Designing a minibinder against a DUF4783 domain-containing protein

The surface that the binder covered was a stretch of β-strands and adjoining loops, with hydrophobic side chains lying among polar and charged ones. It belonged to a DUF4783 domain-containing protein from Sphingobacteriaceae. All structures and outcomes here were predictions, with no binding measurements behind them.

Target sequence: MCRLKNRIKFPLWHTFRTMCTDMRAKFFLLVVFLLMGVSNSGAQQTDLIDSLARYFRAADAAKIADEFSSKLQLNILDEESVYSNAQAEQIMRDFLSKNKPVSVKIISRLSSNPSYKLAVLSMVTGKDKFRISISLSSSGTRFLIKEMRIEYDKQ

Starting binder, 75 residues: MKEELREVLRELEEILSGGLSAEEMMMRHMKVAPRIGSLIARAREEGLEEEEEVMRLFRRIRTAMIKIMMEVPHQ

Predicted complex (target, then binder):
């Protein structure tokens, strides 16, 4: 005795249950992976300024230099000049080897403007405290460092 | 363009010299920041980025902005 098709339409999910038995474990695993992915994605995006603070903290001159423009103004302890990216990397490597970071903090930033970013970092080493001022300008789809200044942070 | 840059620079220098509270400096500096971005974009579009006086004015503007940012977190 067949029931009317209208009631069978509502339990369409019933007829698919037997076909989906093999897929329960797969759906459970997919849901678990999706929850893990969603939880992590928002926490991992960082502003370029946050990345720069990490690179300074690690004393990673190469990663810092990856963010340099082809030429940039660099002022380290009142010695100012325009350097190529490669020259500035060597100068940063030398500076960080002589002044190994213990901590790096972002004191202030302006990073919401589409054309430029500004940042002030504080870097504490074993002997000295430094203030690092970074100016970035947009270039194509990313920001590059156009000027950096490192000063003693003692008064 | 150059007159606008001088006007922005003058405004920033007034913020630095004015004896303002950190809150007042923050508020006025936030009003100036979008104008700086607009001027950078216009200088790029007009091919003026490497004109000597424009470069000098932008450098002075960046220096003044950094000084303001240090005063504000200094409180």
């Amino acid at each position: 005795m067949c029931r009317l098709k209208n009631r069978i339409k509502f339990p369409l999910w019933h007829t698919f249950r037997t076909m989906c038995t093999d897929m329960r474990a797969k759906f459970f695993l997919l849901v678990v992976f999706l929850l893990m992915g969603v939880s992590n994605s928002g926490a991992q995006q960082t502003d370029l300024i946050d990345s720069l603070a990490r690179y300074f903290r690690a004393a990673d001159a190469a990663k810092i230099a990856d963010e340099f423009s082809s030429k940039l103004q660099l002022n380290i302890l009142d010695e100012e000049s325009v350097y190529s990216n490669a020259q500035a990397e060597q100068i940063m490597r030398d500076f960080l080897s002589k002044n190994k970071p213990v901590s790096v903090k972002i004191i202030s930033r302006l990073s919401s403007n589409p054309s430029y970013k500004l940042a002030v970092l504080s870097m504490v080493t074993g002997k000295d405290k430094f203030r690092i001022s970074i100016s970035l300008s947009s270039s194509g789809t990313r920001f590059l460092i156009k000027e950096m200044r490192i000063e003693y942070d003692k008064q | 363009m150059k007159e606008e840059l001088r006007e922005v620079l003058r405004e920033l220098e007034e913020i630095l010299s004015g004896g303002l509270s950190a809150e007042e400096m923050m508020m006025r500096h936030m009003k100036v920041a979008p104008r700086i971005g607009s001027l950078i974009a216009r200088a790029r579009e007009e091919g003026l980025e490497e004109e000597e006086e424009v470069m000098r004015l932008f450098r002075r503007i960046r220096t003044a902005m950094i000084k303001i940012m240090m005063e504000v977190p200094h409180q």

The binder's helix 2 lay against target Ser115 and Tyr116, while helix 3 covered target Leu118 and Val120 and reached target Glu147. Each round mutated the working design, the best one so far, and its mutations were carried forward only if the variant ranked better.

Round 1. Glycine went in place of Ile36, which had rested on target Tyr116, and alanine in place of Arg62, which had formed a salt bridge with target Glu147. The variant ranked worse than the start. It had no reliable pose, plausibly because a hydrophobic contact and a charge pair were removed together.

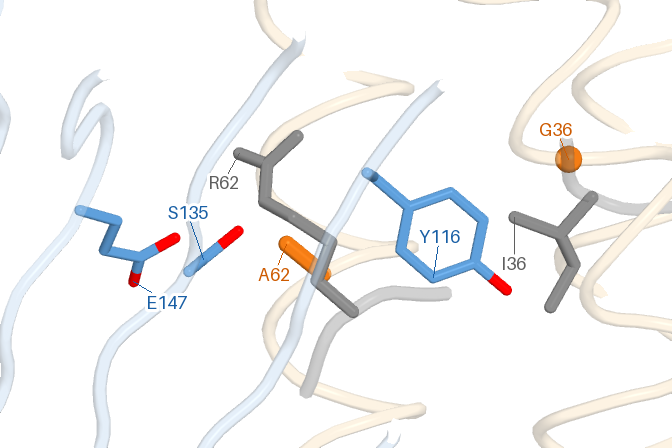
Alanine in place of Arg62 and glycine in place of Ile36, with old side chains gray, new ones orange, and target Tyr116, Ser135 and Glu147 blue. Each close-up shows one of several predicted models, with close polar atoms joined by dashes; the discussion ignores those that don't recur across predictions.

Round 2. The mutations were phenylalanine in place of Arg44, a hydrogen-bond partner of target Ser137 and Ser138, and threonine in place of Ile66, which had touched target Leu118, Val120 and Ser133. The pair underperformed in silico. No dependable complex emerged, perhaps because phenylalanine could not supply those hydrogen bonds and threonine offered less nonpolar surface.

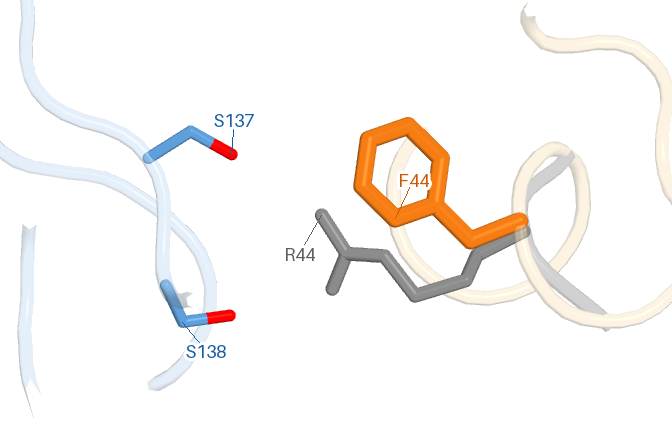
Phenylalanine in place of Arg44, laid onto the earlier pose beside target Ser137 and Ser138.

Round 3. Helix 3 received asparagine in place of Met69, which had spanned target Ser108 to Leu110 and Leu118 to Val120, and tyrosine in place of Met70, which had met target Val120 and Arg131. By the model, this design was less likely to bind. Its placement was uncertain, and a short polar amide probably suited that largely nonpolar patch poorly.

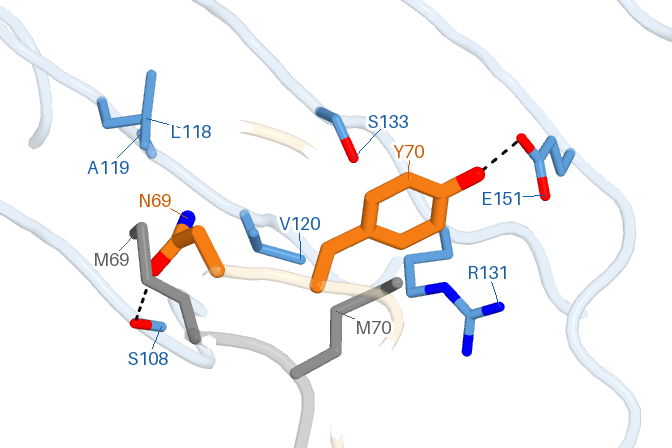
Asparagine in place of Met69 and tyrosine in place of Met70, near target Ser108, Leu118, Val120 and Arg131.

Round 4. Glutamate was put in place of Arg59, which had grazed target Gln73 and Glu147, and lysine in place of the binder's Pro73, a loop residue without lasting contact. The result ranked worse. There was no trustworthy pose to inspect, but repulsion between the new glutamate and target Glu147 was one possible cause.

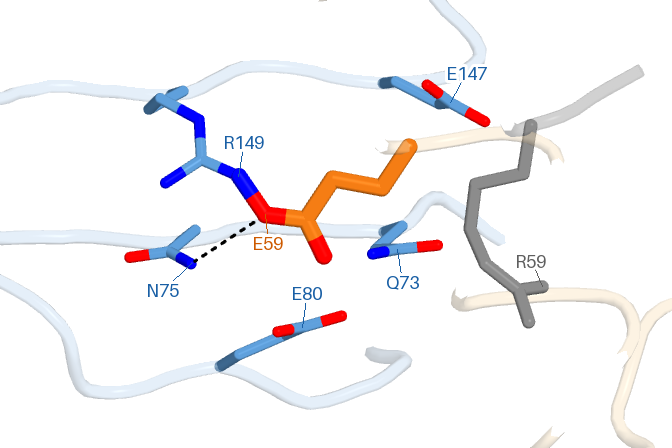
Glutamate in place of Arg59, near target Gln73, Glu80, Glu147 and Arg149.

Round 5. Helix 2 took glutamine in place of Gly37, whose backbone had hydrogen-bonded to target Ser115, and isoleucine in place of Ala41, which had brushed the same serine. In silico, the variant underperformed. It could not be placed with confidence; the larger side chains may have crowded the target loop.

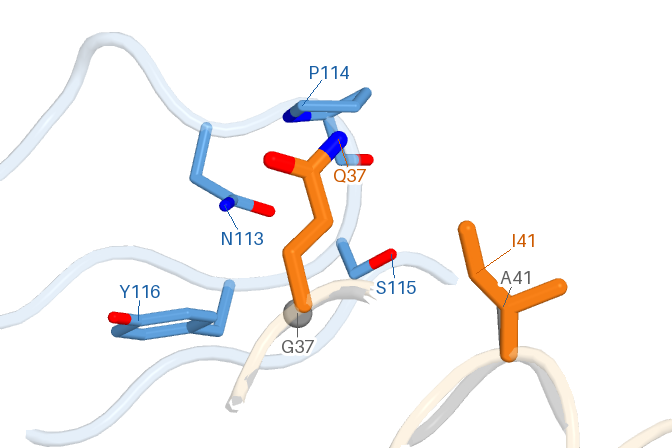
Glutamine in place of Gly37 and isoleucine in place of Ala41, laid onto the earlier pose beside target Asn113 to Tyr116.

Round 6. Serine went in place of both Ala33, whose backbone had hydrogen-bonded to target Tyr116, and Arg59, only lightly in touch with target Gln73 and Glu147. This variant ranked far better and became the working design. Ser33 hydrogen-bonded to target Asn113 and Tyr116, and Ser59 to target Glu147. The pose shifted, bringing binder Met55, Arg62 and Met65 against target Val82, Ser135 and Tyr116, respectively. Small hydroxyl side chains seemed to allow a closer fit, though neither mutation could be credited alone.

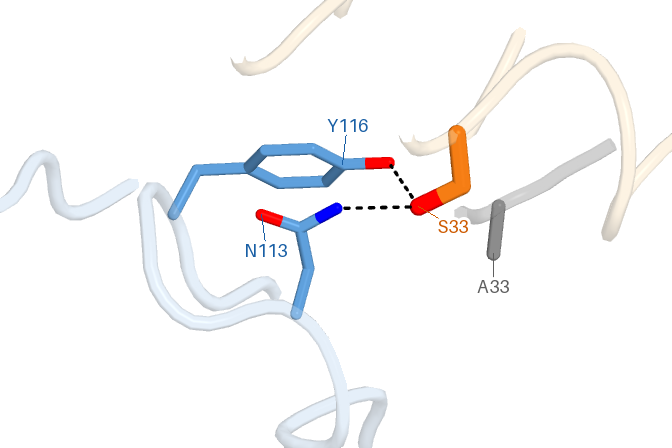
Serine in place of Ala33, with target Asn113 and Tyr116.

Round 7. Next came serine in place of Pro34, which had skimmed target Asn113, and histidine in place of Ile66, by then only loosely against target Leu118, Val120, Ser133 and Ser135. The model judged binding less likely. His66 hydrogen-bonded to target Ser135 and the Ile134 backbone, but binder Met55 and Met65 lost their packing on target Val82 and Tyr116. Accommodating the ring may have unsettled the rest of helix 3.

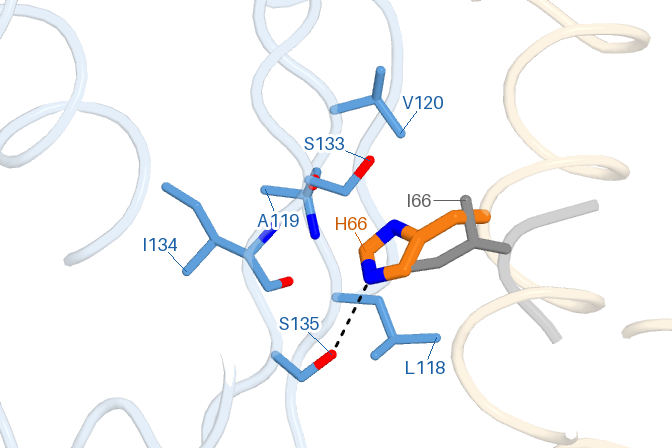
Histidine in place of Ile66, with target Leu118, Ser133, Ile134 and Ser135.

Round 8. Leucine was tried in place of Met69, which had covered target Ser108 to Leu110 and Leu118, with glutamate in place of Met70, which had touched target Ile107 and Val120. The pair outperformed the working design in silico and was kept. Leu69 retained most of the packing, Glu70 formed a salt bridge with target Arg131, and binder His29 gained a hydrogen bond to target Tyr116. The new charge pair was a likely contributor.

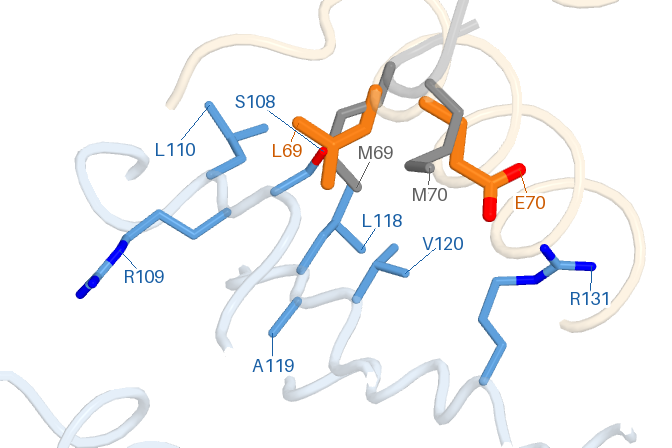
Leucine in place of Met69 and glutamate in place of Met70, with target Ser108, Leu118, Val120 and Arg131.

Round 9. Helix 3 received leucine in place of Met55, which had leaned on target Val82, and asparagine in place of Ser59, hydrogen-bonded to target Glu147. The design ranked far worse. Leu55 made no lasting contact, Asn59 bonded to target Gln73 instead, and binder Arg62 lost its salt bridge. Binder Ile66 also left target Leu118 and Val120, suggesting that the helix sat less well.

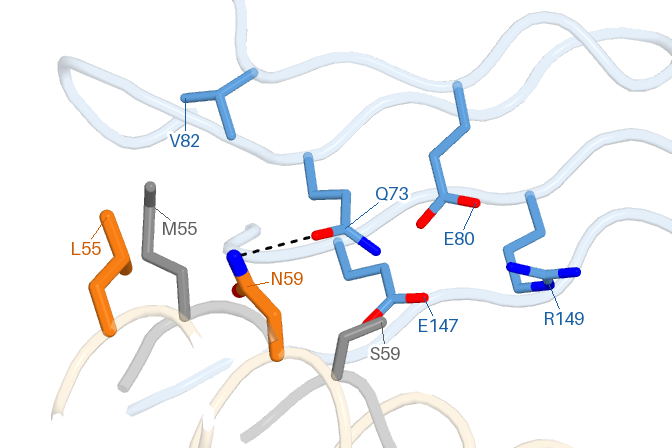
Asparagine in place of Ser59 and leucine in place of Met55, with target Gln73, Val82 and Glu147.

Round 10. Alanine went in place of both Gly37, at the edge of target Ser115, and Arg62, which had engaged target Gln73, Ser135 and Glu147. Binding was far less likely, by the model. No credible pose remained, as in round 1, consistent with an anchoring role for the arginine, although the added methyl at position 37 could also have mattered.

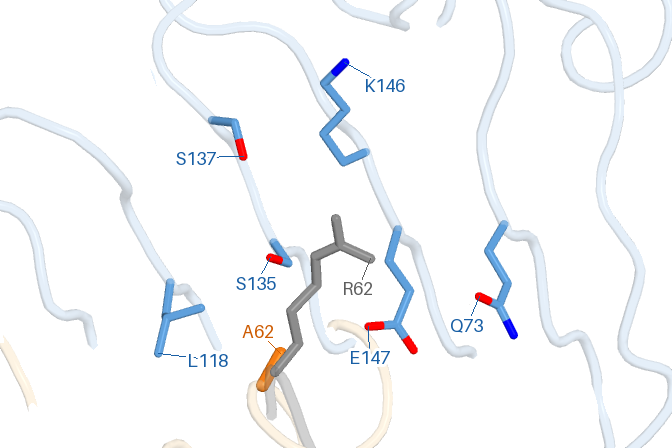
Alanine in place of Arg62, with target Gln73, Ser135 and Glu147.

Round 11. The mutations were valine in place of His29, which had packed against and hydrogen-bonded to target Tyr116, and leucine in place of Ile66, seated on target Leu118, Val120 and Ser133. The variant ranked about the same and was not kept. Val29 only grazed target Leu110, while Leu66 still met target Leu118 and Ser133. New helix 2 contacts with target Ser115 and Tyr116 may have offset the losses.

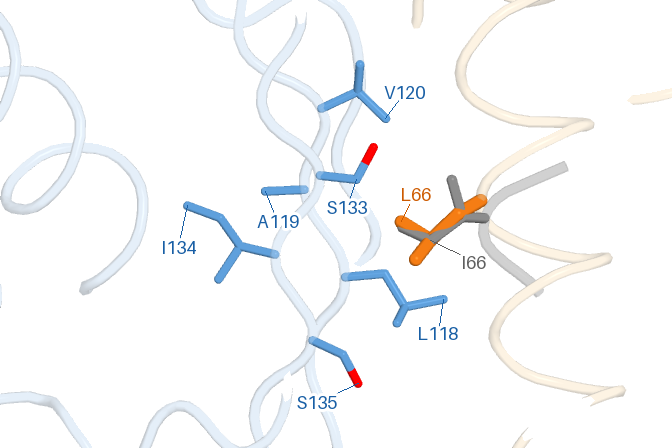
Leucine in place of Ile66, with target Leu118, Val120 and Ser133.

Round 12. Leucine was put in place of Val32 in helix 2, and serine in place of Val72 in a loop; neither valine had steadily touched the target. By the model, the variant was more likely to bind, and it became the working design. Leu32 still had no steady contact and Ser72 merely brushed target Ser108, so the contacts did not explain the gain.

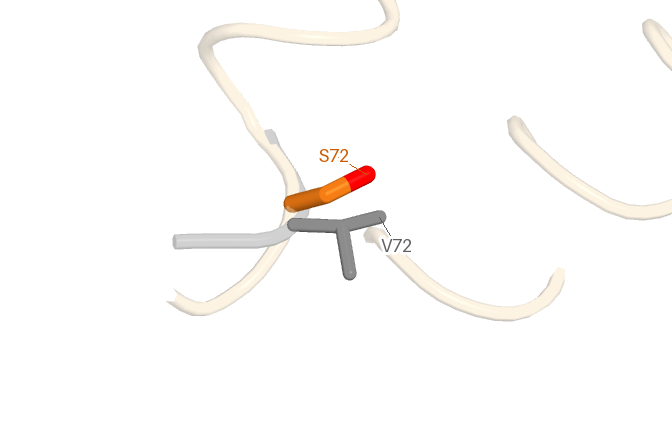
Serine in place of Val72, with no target residue close enough to be drawn.

Round 13. Arginine returned in place of Ser59, which had hydrogen-bonded to target Gln73 and Glu147, and methionine in place of Leu69, which had rested on target Ser108, Arg109 and Leu118. This combination underperformed in silico. Met69 spread over more of the target, but Arg59 scarcely engaged the serine's partners, and binder Glu49 lost a salt bridge to target Lys146. Broader packing apparently did not repay the lost polar contacts.

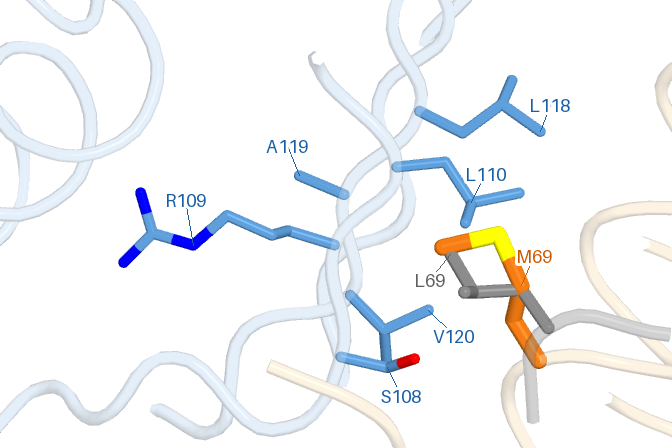
Methionine in place of Leu69, with target Ser108 to Leu110 and Leu118 to Val120.

Round 14. Serine went in place of Glu49, the loop residue paired with target Lys146, and phenylalanine in place of Ile66, which had lain on target Leu118, Val120 and Ser133. The design ranked worse. Ser49 had no stable partner, Phe66 reached across to target Arg149, and binder Arg62 came close to that same positive residue. The missing salt bridge and this repulsion were both plausible costs.

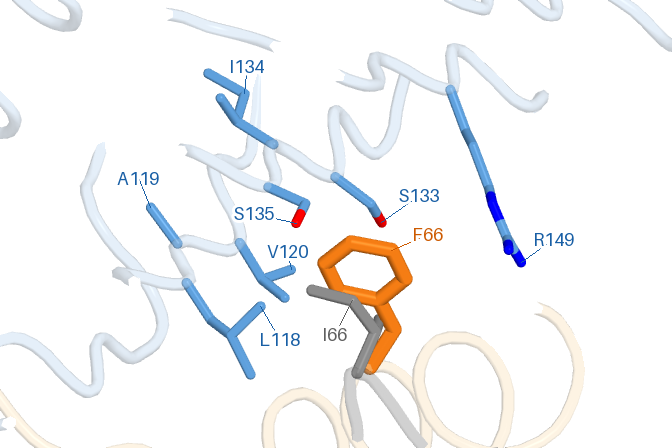
Phenylalanine in place of Ile66, with target Leu118, Ser133, Ser135 and Arg149.

Round 15. Phenylalanine was tried in place of Gly37, lightly touching target Ser115, with asparagine in place of Leu69, which had contacted target Ser108, Arg109 and Leu118. The pair underperformed by a wide margin in silico. No convincing pose was found, possibly because it combined the crowding suspected in round 5 with the polarity mismatch suspected in round 3.

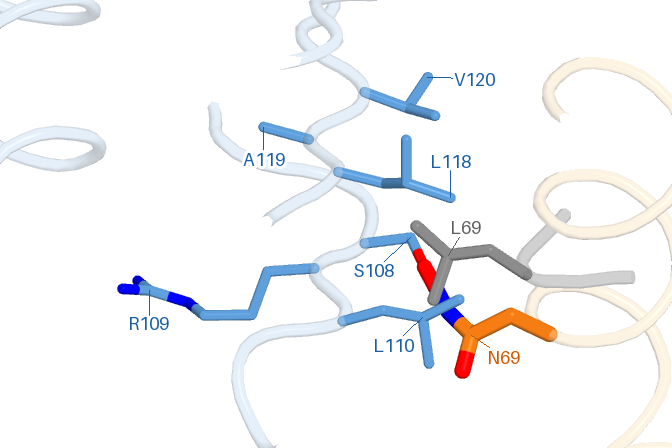
Asparagine in place of Leu69, with target Ser108, Arg109 and Leu118.

Round 16. Glutamine went in place of Arg44, hydrogen-bonded to the backbone of target Ser138, and arginine in place of Glu70, the partner of target Arg131. The model rated this variant less likely to bind. Gln44 preserved the hydrogen bond, whereas Arg70 lay against target Val120 and Arg131, making the meeting of like charges the likelier cause.

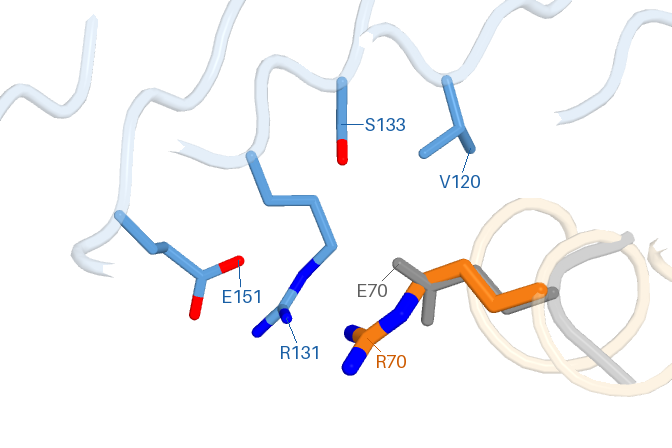
Arginine in place of Glu70, with target Val120 and Arg131.

Round 17. Methionine was restored in place of both Leu69, on target Ser108, Arg109 and Leu118, and Glu70, salt-bridged to target Arg131. The reversal ranked worse. Met69 added target Leu110, and Met70 traded the salt bridge for contact with target Ile107 and Val120. As in round 8, the charge pair appeared to be worth more than extra nonpolar contact.

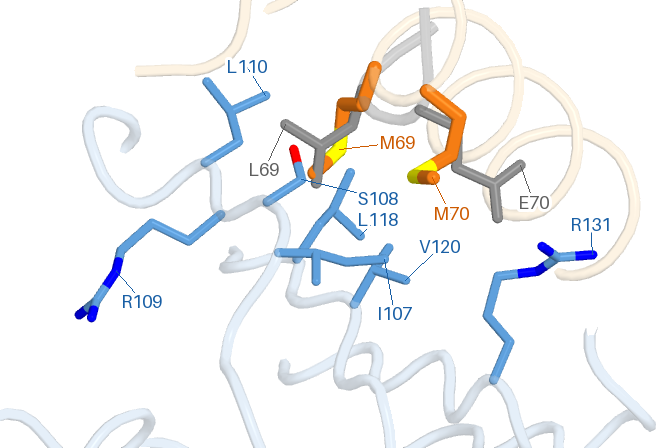
Methionine in place of Leu69 and Glu70, with target Ile107, Leu110, Val120 and Arg131.

The best design overall came from round 12 and ranked far better than the start, with a confidently predicted interface. It carried Ser33 and Ser59 from round 6, Leu69 and Glu70 from round 8, and Leu32 and Ser72 from round 12.

Final binder: MKEELREVLRELEEILSGGLSAEEMMMRHMKLSPRIGSLIARAREEGLEEEEEVMRLFSRIRTAMIKILEESPHQ

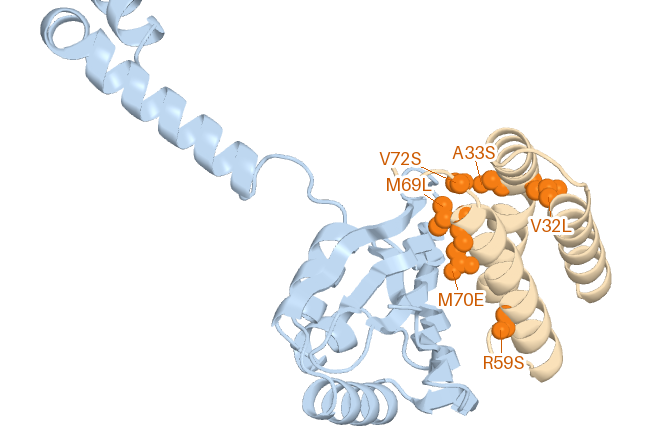
The whole final complex, with the target pale blue, the binder pale orange and side chains that differ from the start as orange spheres.

Because mutations came in pairs, preferences at single positions remained inferences. The predictions favored a nonpolar center of moderate-sized side chains: binder Met65, Ile66 and Leu69 around target Leu118, flanked by binder Ile36 and Ile40 on target Tyr116 and binder Met55 on target Val82. Around it they favored small hydrogen-bonding residues, with Ser33 facing target Asn113 and Tyr116, and Ser59 facing target Gln73 and Glu147. Complementary charges completed the modelled interface: binder Arg62, Glu70, Glu49 and Glu50 paired with target Glu147, Arg131, Lys146 and Lys71, respectively.

The predictions disfavored binders with anything larger than glycine at position 37, side chains longer than serine at 59, alanine at 62, rings or threonine at 66, asparagine at 69, or a positive charge at 70. Overall, they favored matched size and charge over simply covering more of the target.